# Nanobody mutants against molybdopterin synthase

The target is the molybdopterin synthase catalytic subunit from Sphingomonadales.

Target sequence: MIDARIQAGDFEPGRQLQRLEELGAGAIASMTIVLRAAADVREVQIDHYPALARNVLARIAAEAETRFGLSGIILIHRHGLLAPGDRIALAAATSADPKAALDGCAFLSESLGKTAPFWRKDVKEDGSAVWR

Starting nanobody, numbered sequentially along the chain: QWQLVESGGGLVQAGGSLRLSCTASGFVLDGHHEGWYRQTAGNEREWVALILGNGPDLYADSVKGRFTISRDNAKNTVYLQMNSLKPEDTAVYYCTAPMLKPSAYLRKYWGQGTPVTVSS

A model of the two together, with the target as the first chain:
Amino acid sequence: MIDARIQAGDFEPGRQLQRLEELGAGAIASMTIVLRAAADVREVQIDHYPALARNVLARIAAEAETRFGLSGIILIHRHGLLAPGDRIALAAATSADPKAALDGCAFLSESLGKTAPFWRKDVKEDGSAVWR
Amino acid sequence: QWQLVESGGGLVQAGGSLRLSCTASGFVLDGHHEGWYRQTAGNEREWVALILGNGPDLYADSVKGRFTISRDNAKNTVYLQMNSLKPEDTAVYYCTAPMLKPSAYLRKYWGQGTPVTVSS
């Protein structure tokens, strides 16, 4: 199972992990990424090009499945207007081999932060904005 | 310790060509998700082109077929070949590369920009 999604709305990490438990593979590893920003940042705008982002997330998931032999993958990435402290992404992997689940999750979460085709603008309390 | 430097911008007539270069120092471009963005006066930055590294490179619809992104690993440089330029391509062009640090989520290295003006 591979579920790679982009959405504006929040997500419930626990419910996503339950979907992986239902596969019965054995081990689950996950990383929830929480948005951080400098103290003077009021909001964070996450922009993307939908076709590009879906393509890249699908490729990240497919590479992880092949490289680590994963039984299930969930990738969720948010877009739009977020606040510091919001959940922004989830990378989760399941395998019968606990090491494969851990290594797969690490690869997924690193790939999201490094290569995911989103761009970030921090909006400060004074209304000025900084591309990140 | 690090720099990402664009060059090759300038004034060109409509229908003409320019080649932009973007050279990294202090880090190695890894060939995944380096890209070009542009910003016209009074507007937000917009994506132009992206190196996927493990698949076909991607382009915004407005430049598809006219622009080509490429990379030279030996020179640690990304290029944007811009052909059949139109006045609406007038913008400041920025190159980007992903940051390597995990704590820099969705942060990119950005160049200072190279202005391109296409006269009619």
């Amino acid at each position: 199972m591979i579920d790679a999604r982009i959405q504006a709305g929040d997500f419930e990490p626990g419910r996503q992990l339950q979907r992986l438990e239902e596969l019965g593979a054995g081990a689950i590893a996950s990383m929830t990424i929480v948005l951080r920003a400098a103290a003077d940042v009021r909001e964070v705008q996450i922009d993307h090009y939908p076709a590009l982002a879906r393509n890249v997330l699908a490729r990240i998931a497919a590479e992880a499945e092949t490289r680590f032999g994963l039984s299930g993958i969930i990738l969720i990435h948010r877009h739009g207007l977020l606040a510091p402290g919001d959940r922004i992404a989830l990378a989760a992997a399941t395998s019968a081999d606990p090491k494969a689940a851990l290594d797969g999750c690490a690869f997924l979460s690193e790939s999201l932060g490094k290569t995911a085709p989103f761009w970030r603008k921090d909006v400060k309390e004074d209304g000025s904005a900084v591309w990140r | 310790q690090w720099q990402l430097v664009e060059s090759g911008g300038g004034l060109v007539q409509a229908g003409g060509s320019l080649r932009l270069s973007c050279t990294a120092s202090g880090f190695v471009l890894d060939g995944h998700h380096e890209g070009w963005y542009r910003q016209t006066a009074g507007n937000e930055r917009e994506w132009v082109a992206l190196i996927l590294g493990n698949g076909p490179d991607l382009y915004a619809d407005s430049v598809k077929g006219r622009f080509t992104i490429s990379r030279d690993n030996a020179k640690n440089t990304v290029y944007l070949q811009m052909n059949s330029l139109k006045p609406e391509d007038t913008a400041v062009y920025y190159c980007t590369a992903p940051m390597l640090k995990p704590s820099a989520y969705l942060r990119k290295y950005w160049g200072q920009g190279t202005p391109v003006t296409v006269s009619s």

None of these binders has been made or assayed; their structures and binding effects are all computed.

## Mutant 1

Are p.His33Phe and p.Tyr105Arg worth making in the binder?

Result: Probably not; binding is predicted to fall, so the starting design remains the parent sequence. Its CDR1 His33 rests against target Val56 and Thr115, hydrogen bonding to the latter's backbone. In CDR3, Tyr105 nestles among target Ile33, His77, Ile88, Leu112 and Gly113, and hydrogen bonds to His77. Arginine may suit this largely nonpolar pocket poorly, but the mutant cannot be placed reliably, and either mutation could be responsible.

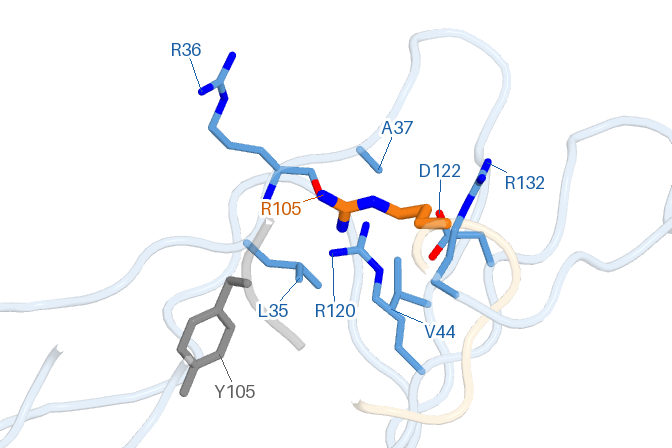
Binder p.Tyr105Arg overlaid on the parent's pose, with the old side chain gray, the new one orange and target residues, including Arg120, Asp122 and Arg132, blue. The close-ups each come from a single predicted structure, whose polar contacts are dashed; a bond that most other predictions lack is treated as absent in the text.

## Mutant 2

Is the interaction likely to be reinforced by p.Asp30Tyr, p.Leu52Glu and p.Leu106Glu?

Result: No, it is predicted to be severely undermined. In the parent sequence, CDR1 Asp30 grazes target Lys114, CDR2 Leu52 leans on target Arg59, and CDR3 Leu106 fits against target Ile46, Phe118 and Arg120. The new contacts are uncertain, although burying a charge at binder position 106 is a plausible cost.

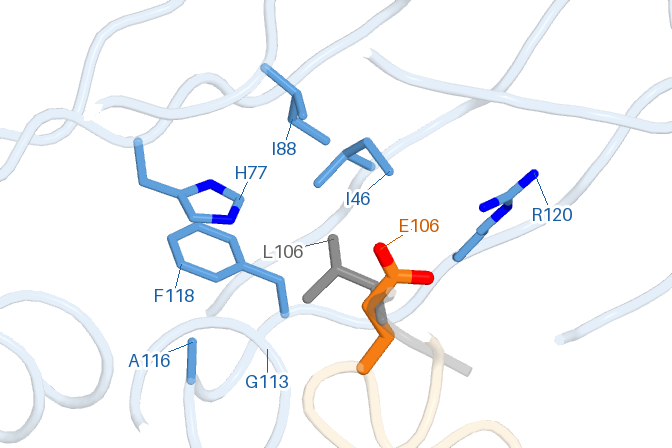
Binder p.Leu106Glu overlaid on the parent's pose, near target Ile46, Phe118 and Arg120.

## Mutant 3

Do p.Asp30Glu and p.Leu50Lys undermine what the parent sequence already does well?

Result: Yes, predicted binding drops sharply. Binder Asp30 only skims target Lys114, as CDR2 Leu50 does target Leu52 and Pro117. These light contacts hardly explain the loss, and no dependable pose emerges. Lysine may be unwelcome beside those nonpolar residues.

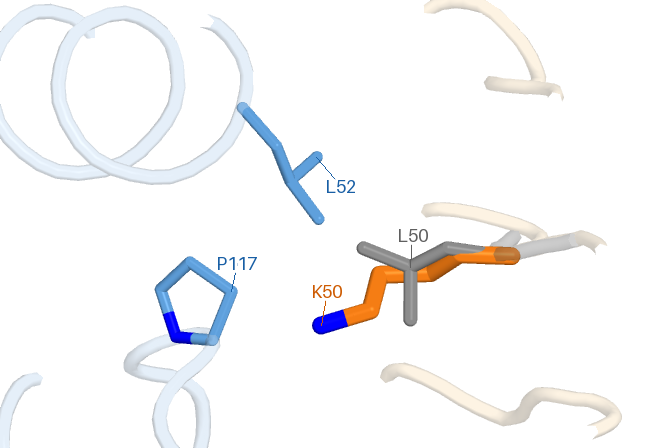
Binder p.Leu50Lys overlaid on the parent's pose, beside target Leu52 and Pro117.

## Mutant 4

Does pairing p.Pro98Thr with p.Tyr105Asp improve binding, or is it a liability?

Result: It is predicted to be a major liability. The binder gives up CDR3 Pro98, which lies against target Lys114, and the Tyr105 ring. The new arrangement is unclear, but a short, charged aspartate would probably fill the ring's pocket badly.

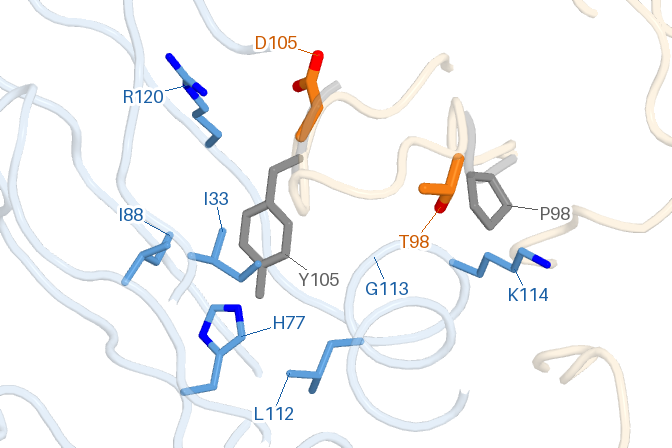
Binder p.Tyr105Asp and p.Pro98Thr, with target Ile33, His77, Ile88 and Lys114.

## Mutant 5

Do p.Tyr105Thr and p.Leu106Asp weaken the interaction?

Result: Yes, the modelled interaction weakens. In the parent sequence, these neighbours cover a hydrophobic surface that includes target Ile33, Ile46, Ile88 and Phe118. Smaller, more polar side chains presumably cover it less well, though their placement is unresolved.

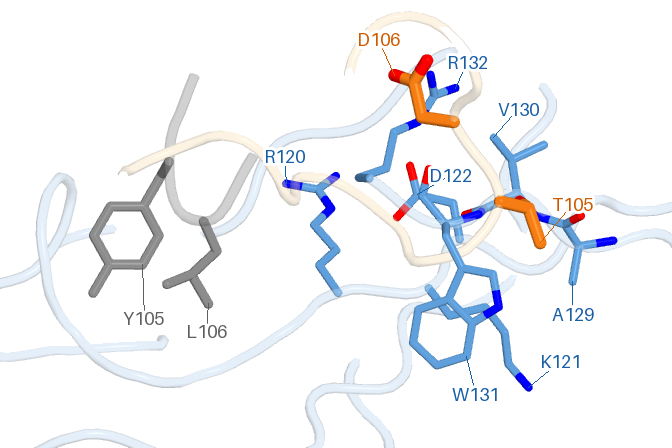
Binder p.Tyr105Thr and p.Leu106Asp overlaid on the parent's pose, near target Arg120, Trp131 and Arg132.

## Mutant 6

Claim: p.His33Tyr with p.Pro98Leu makes a better binder than the parent sequence. Agree or disagree?

Result: Disagree; it is expected to bind worse. Binder His33 and Pro98 meet the adjacent target residues Thr115 and Lys114, respectively. Larger replacements might crowd this helical stretch, but there is no trustworthy pose to confirm it.

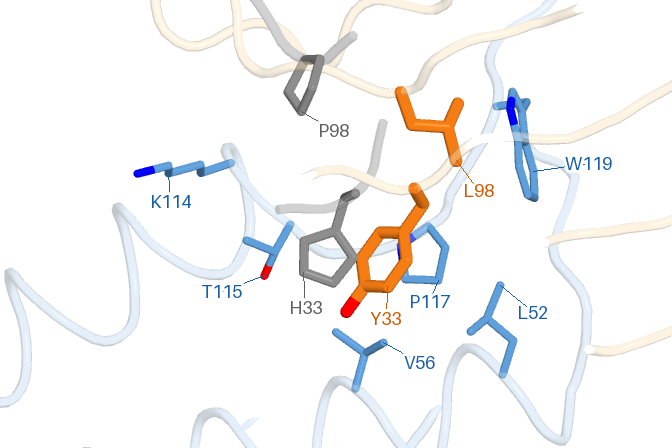
Binder p.His33Tyr and p.Pro98Leu, with target Val56, Lys114 and Thr115.

## Mutant 7

Is it worth introducing p.Gly55Ser, p.Leu58Val and p.Arg107Ala?

Result: Probably, yes. A gain in binding is predicted, and this mutant becomes the parent sequence. CDR3 Arg107 presses a positive charge against target Arg132, whereas alanine just brushes it. In CDR2, Val58 keeps the contact with target Leu52, and position 55 still only grazes target Arg59. Binder Leu106 loses its packing against target Arg120. Relief of charge repulsion is a reasonable explanation, although no mutant isolates it.

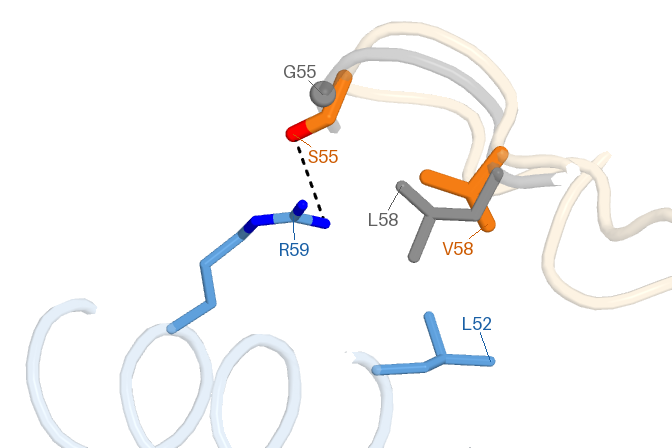
Binder p.Leu58Val and p.Gly55Ser, with target Leu52 and Arg59.

## Mutant 8

Are p.His33Asn, p.Met99Asp and p.Lys108Tyr likely to reinforce the interaction?

Result: No, they are predicted to undermine it greatly. In the parent sequence, His33 and CDR3 Lys108 hydrogen bond to the target backbone at Thr115 and Phe118, respectively, while Met99 lightly touches target Lys114. Disturbing those bonds could be costly, but the mutant's binding geometry is too uncertain to tell.

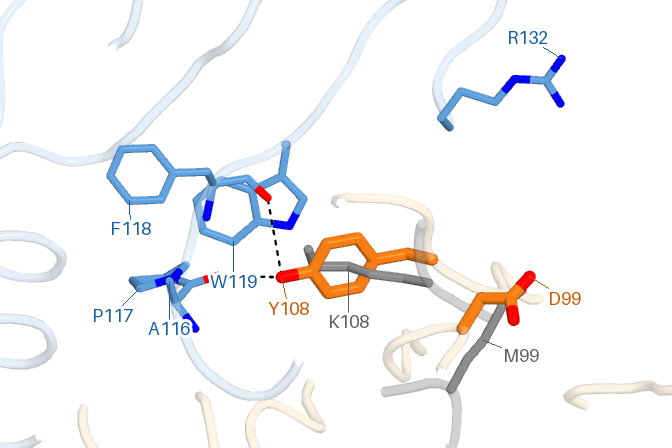
Binder p.Lys108Tyr and p.Met99Asp, with target Phe118, Trp119 and Arg132.

## Mutant 9

Do p.Leu52Trp and p.Lys108Leu undermine the parent sequence's hold on the target?

Result: Yes, computed binding declines. Binder Trp52 lies against target Leu52, Arg59 and Thr115, where leucine only skims Val56 and Arg59. Binder Leu108 trades the bond to target Phe118 for packing and a backbone hydrogen bond with target Arg132. Elsewhere, binder Asp30 gains a salt bridge to target Lys114, and binder Trp110 loses its bond to target Arg132. The lost hydrogen bonds may outweigh the added contacts.

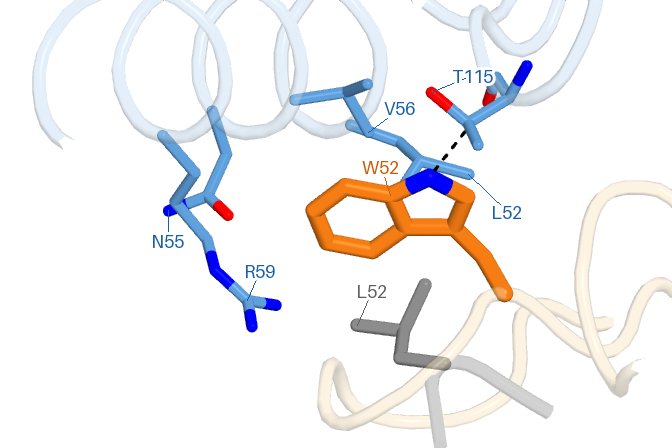
Binder p.Leu52Trp, with target Leu52, Arg59 and Thr115.

## Mutant 10

Do p.Leu100Ala, p.Tyr105Lys and p.Lys108Asp improve binding, or are they a liability?

Result: Together they are a large predicted liability. Binder Leu100 has only a glancing contact with target Lys114, so the other mutations look more suspect, though no reliable pose is available. Lysine lacks the pocket-filling ring of Tyr105, and aspartate cannot donate the hydrogen bond that Lys108 gives target Phe118.

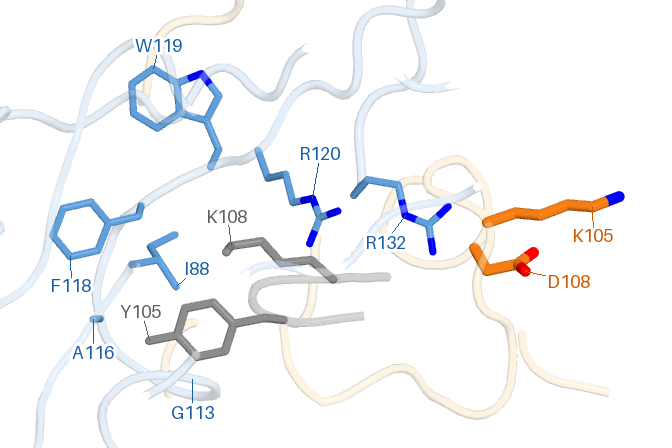
Binder p.Tyr105Lys and p.Lys108Asp overlaid on the parent's pose, near target Ile88, Phe118 and Arg120.

## Mutant 11

Do p.Leu52Met and p.Ser55Gly weaken the interaction?

Result: No, it is predicted to tighten, and both mutations join the parent sequence. Binder Met52 settles against target Val56 and Arg59, which leucine scarcely reaches. Position 55, glycine once more, keeps its faint contact with target Arg59. Methionine's longer, flexible chain may fit this helix better, although glycine could also help by relaxing the loop.

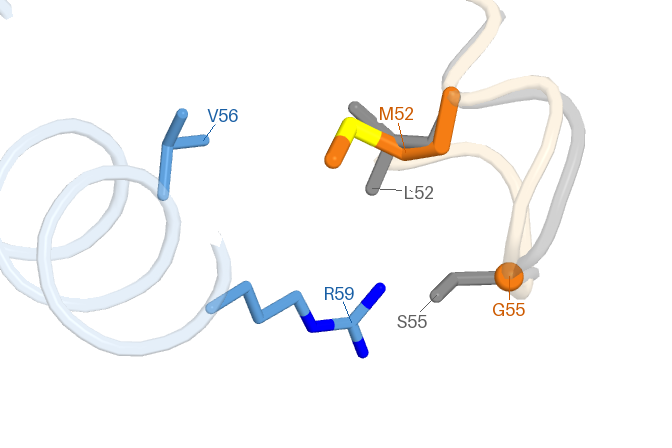
Binder p.Leu52Met and p.Ser55Gly, with target Val56 and Arg59.

## Mutant 12

Claim: the mutant carrying p.His33Ser and p.Val58Tyr binds better than the parent sequence. Agree or disagree?

Result: Agree, it is predicted to bind better, and both mutations are carried forward. Binder Ser33 preserves histidine's packing and hydrogen bond with target Thr115. Binder Tyr58 extends valine's contact with target Leu52 to Asn55 and Val56, suggesting that a broad ring suits this helix face. Binder Asn54 also gains a backbone hydrogen bond to target Arg59, while binder Asp61 loses a bond to target Tyr49. Neither mutation can take sole credit.

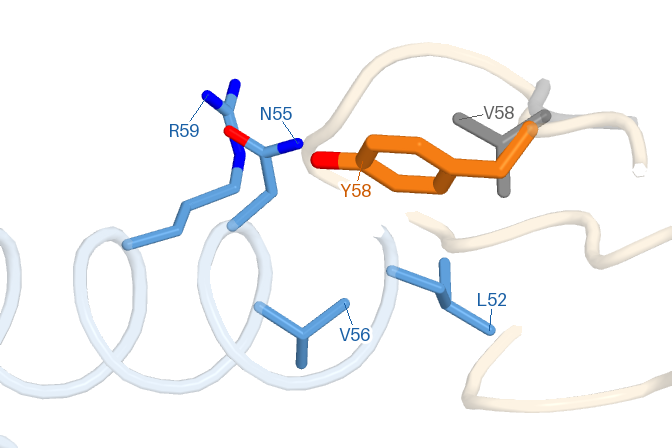
Binder p.Val58Tyr, with target Leu52, Asn55, Val56 and Arg59.

## Mutant 13

Would p.Leu100Gln and p.Lys108Tyr be worthwhile?

Result: Probably not; binding is predicted to fall steeply. Binder Leu100 now hydrogen bonds through its backbone to target Lys114, whereas Gln100 makes no lasting contact. Binder Tyr108 bonds to the target backbone at Ala116 as well as Phe118, and rests on target Trp119. However, framework Arg45 loses its hold on target Trp119 and Trp131, and framework Ala60 leaves target Tyr49. Local gains may come at the expense of the wider fit.

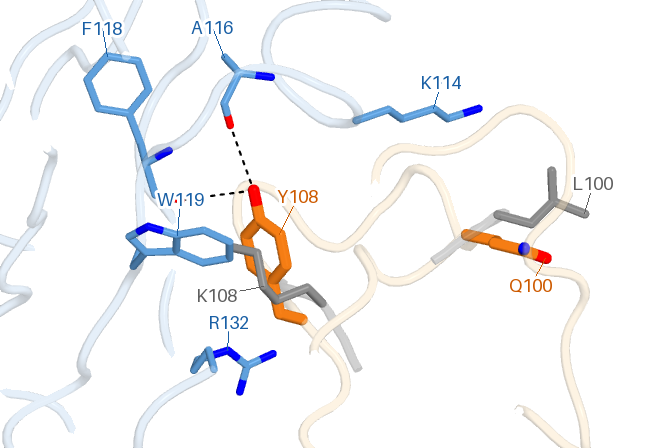
Binder p.Lys108Tyr and p.Leu100Gln, with target Lys114, Ala116, Phe118 and Trp119.

## Mutant 14

Is binding likely to be reinforced by p.Ala104Thr and p.Tyr105Lys?

Result: No, it is expected to be badly undermined. Binder Ala104 merely brushes target Arg120 and Arg132, while Tyr105 occupies its pocket and bonds to target His77. The mutant has no convincing placement, but loss of the ring is the likelier cause, consistent with the earlier mutants at position 105.

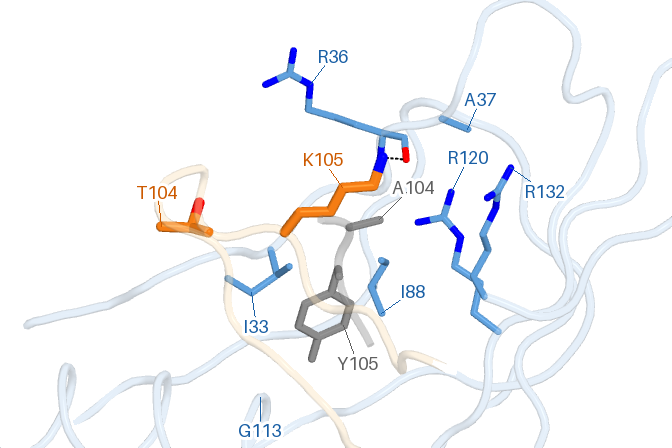
Binder p.Tyr105Lys and p.Ala104Thr, with target Ile33, Ile88, Arg120 and Arg132.

## Mutant 15

Do p.Ser33Tyr, p.Pro56Ala and p.Lys108Asn undermine the strengths of the parent sequence?

Result: Yes, predicted binding is far poorer. Binder Tyr33 reaches target Pro117 and Trp119 but forfeits the hydrogen bond to Thr115. CDR2 Ala56 loses proline's contact with target Arg59, and binder Asn108 no longer bonds to target Phe118. Framework Trp47 also parts from target Leu52 and Trp119. New contacts, including a bond from binder Tyr37 to target Asp47, apparently fail to compensate.

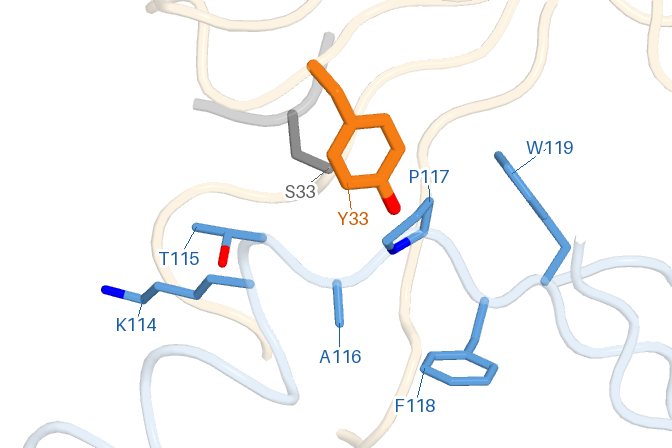
Binder p.Ser33Tyr, with target Thr115, Pro117 and Trp119.

## What the target wants from a binder

The best design is mutant 12, predicted to bind far better than the start, from which it differs by p.His33Ser, p.Leu52Met, p.Leu58Tyr and p.Arg107Ala.

Final sequence: QWQLVESGGGLVQAGGSLRLSCTASGFVLDGHSEGWYRQTAGNEREWVALIMGNGPDYYADSVKGRFTISRDNAKNTVYLQMNSLKPEDTAVYYCTAPMLKPSAYLAKYWGQGTPVTVSS

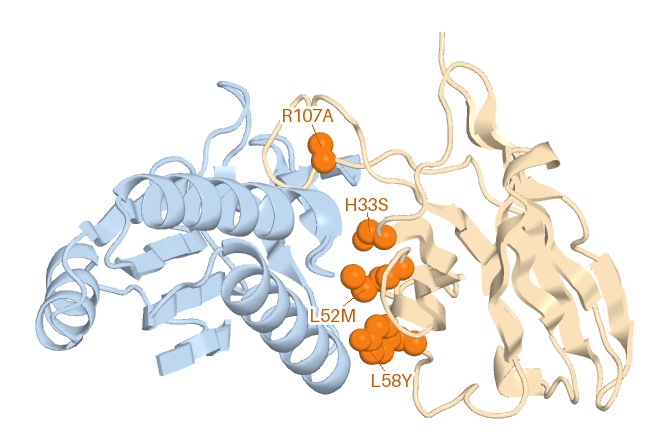
The final complex, with the target pale blue, the binder pale orange and side chains that differ from the start as orange spheres.

Because the mutations come in groups, preferences at single positions are inferences. In CDR3, the predictions favor aromatic Tyr105 in the pocket by target His77, hydrophobic Leu106 against target Ile46 and Phe118, and Lys108 donating a hydrogen bond to the target backbone. At binder position 107, they favor a small, neutral residue beside target Arg132.

In the other loops, they favor compact Ser33 bonding to target Thr115, with flexible Met52 and aromatic Tyr58 along the target helix bearing Val56. Binder Leu50, Pro56 and Leu100 add supporting contacts. Framework Tyr37, Arg45, Trp47 and Trp110 gather around target Trp119, and framework Glu44 pairs with target Lys121.

The predictions disfavor charges at binder positions 50, 105 and 106, large rings at 33, and replacement of Lys108. They also argue against adding contacts at the cost of existing hydrogen bonds to the target backbone.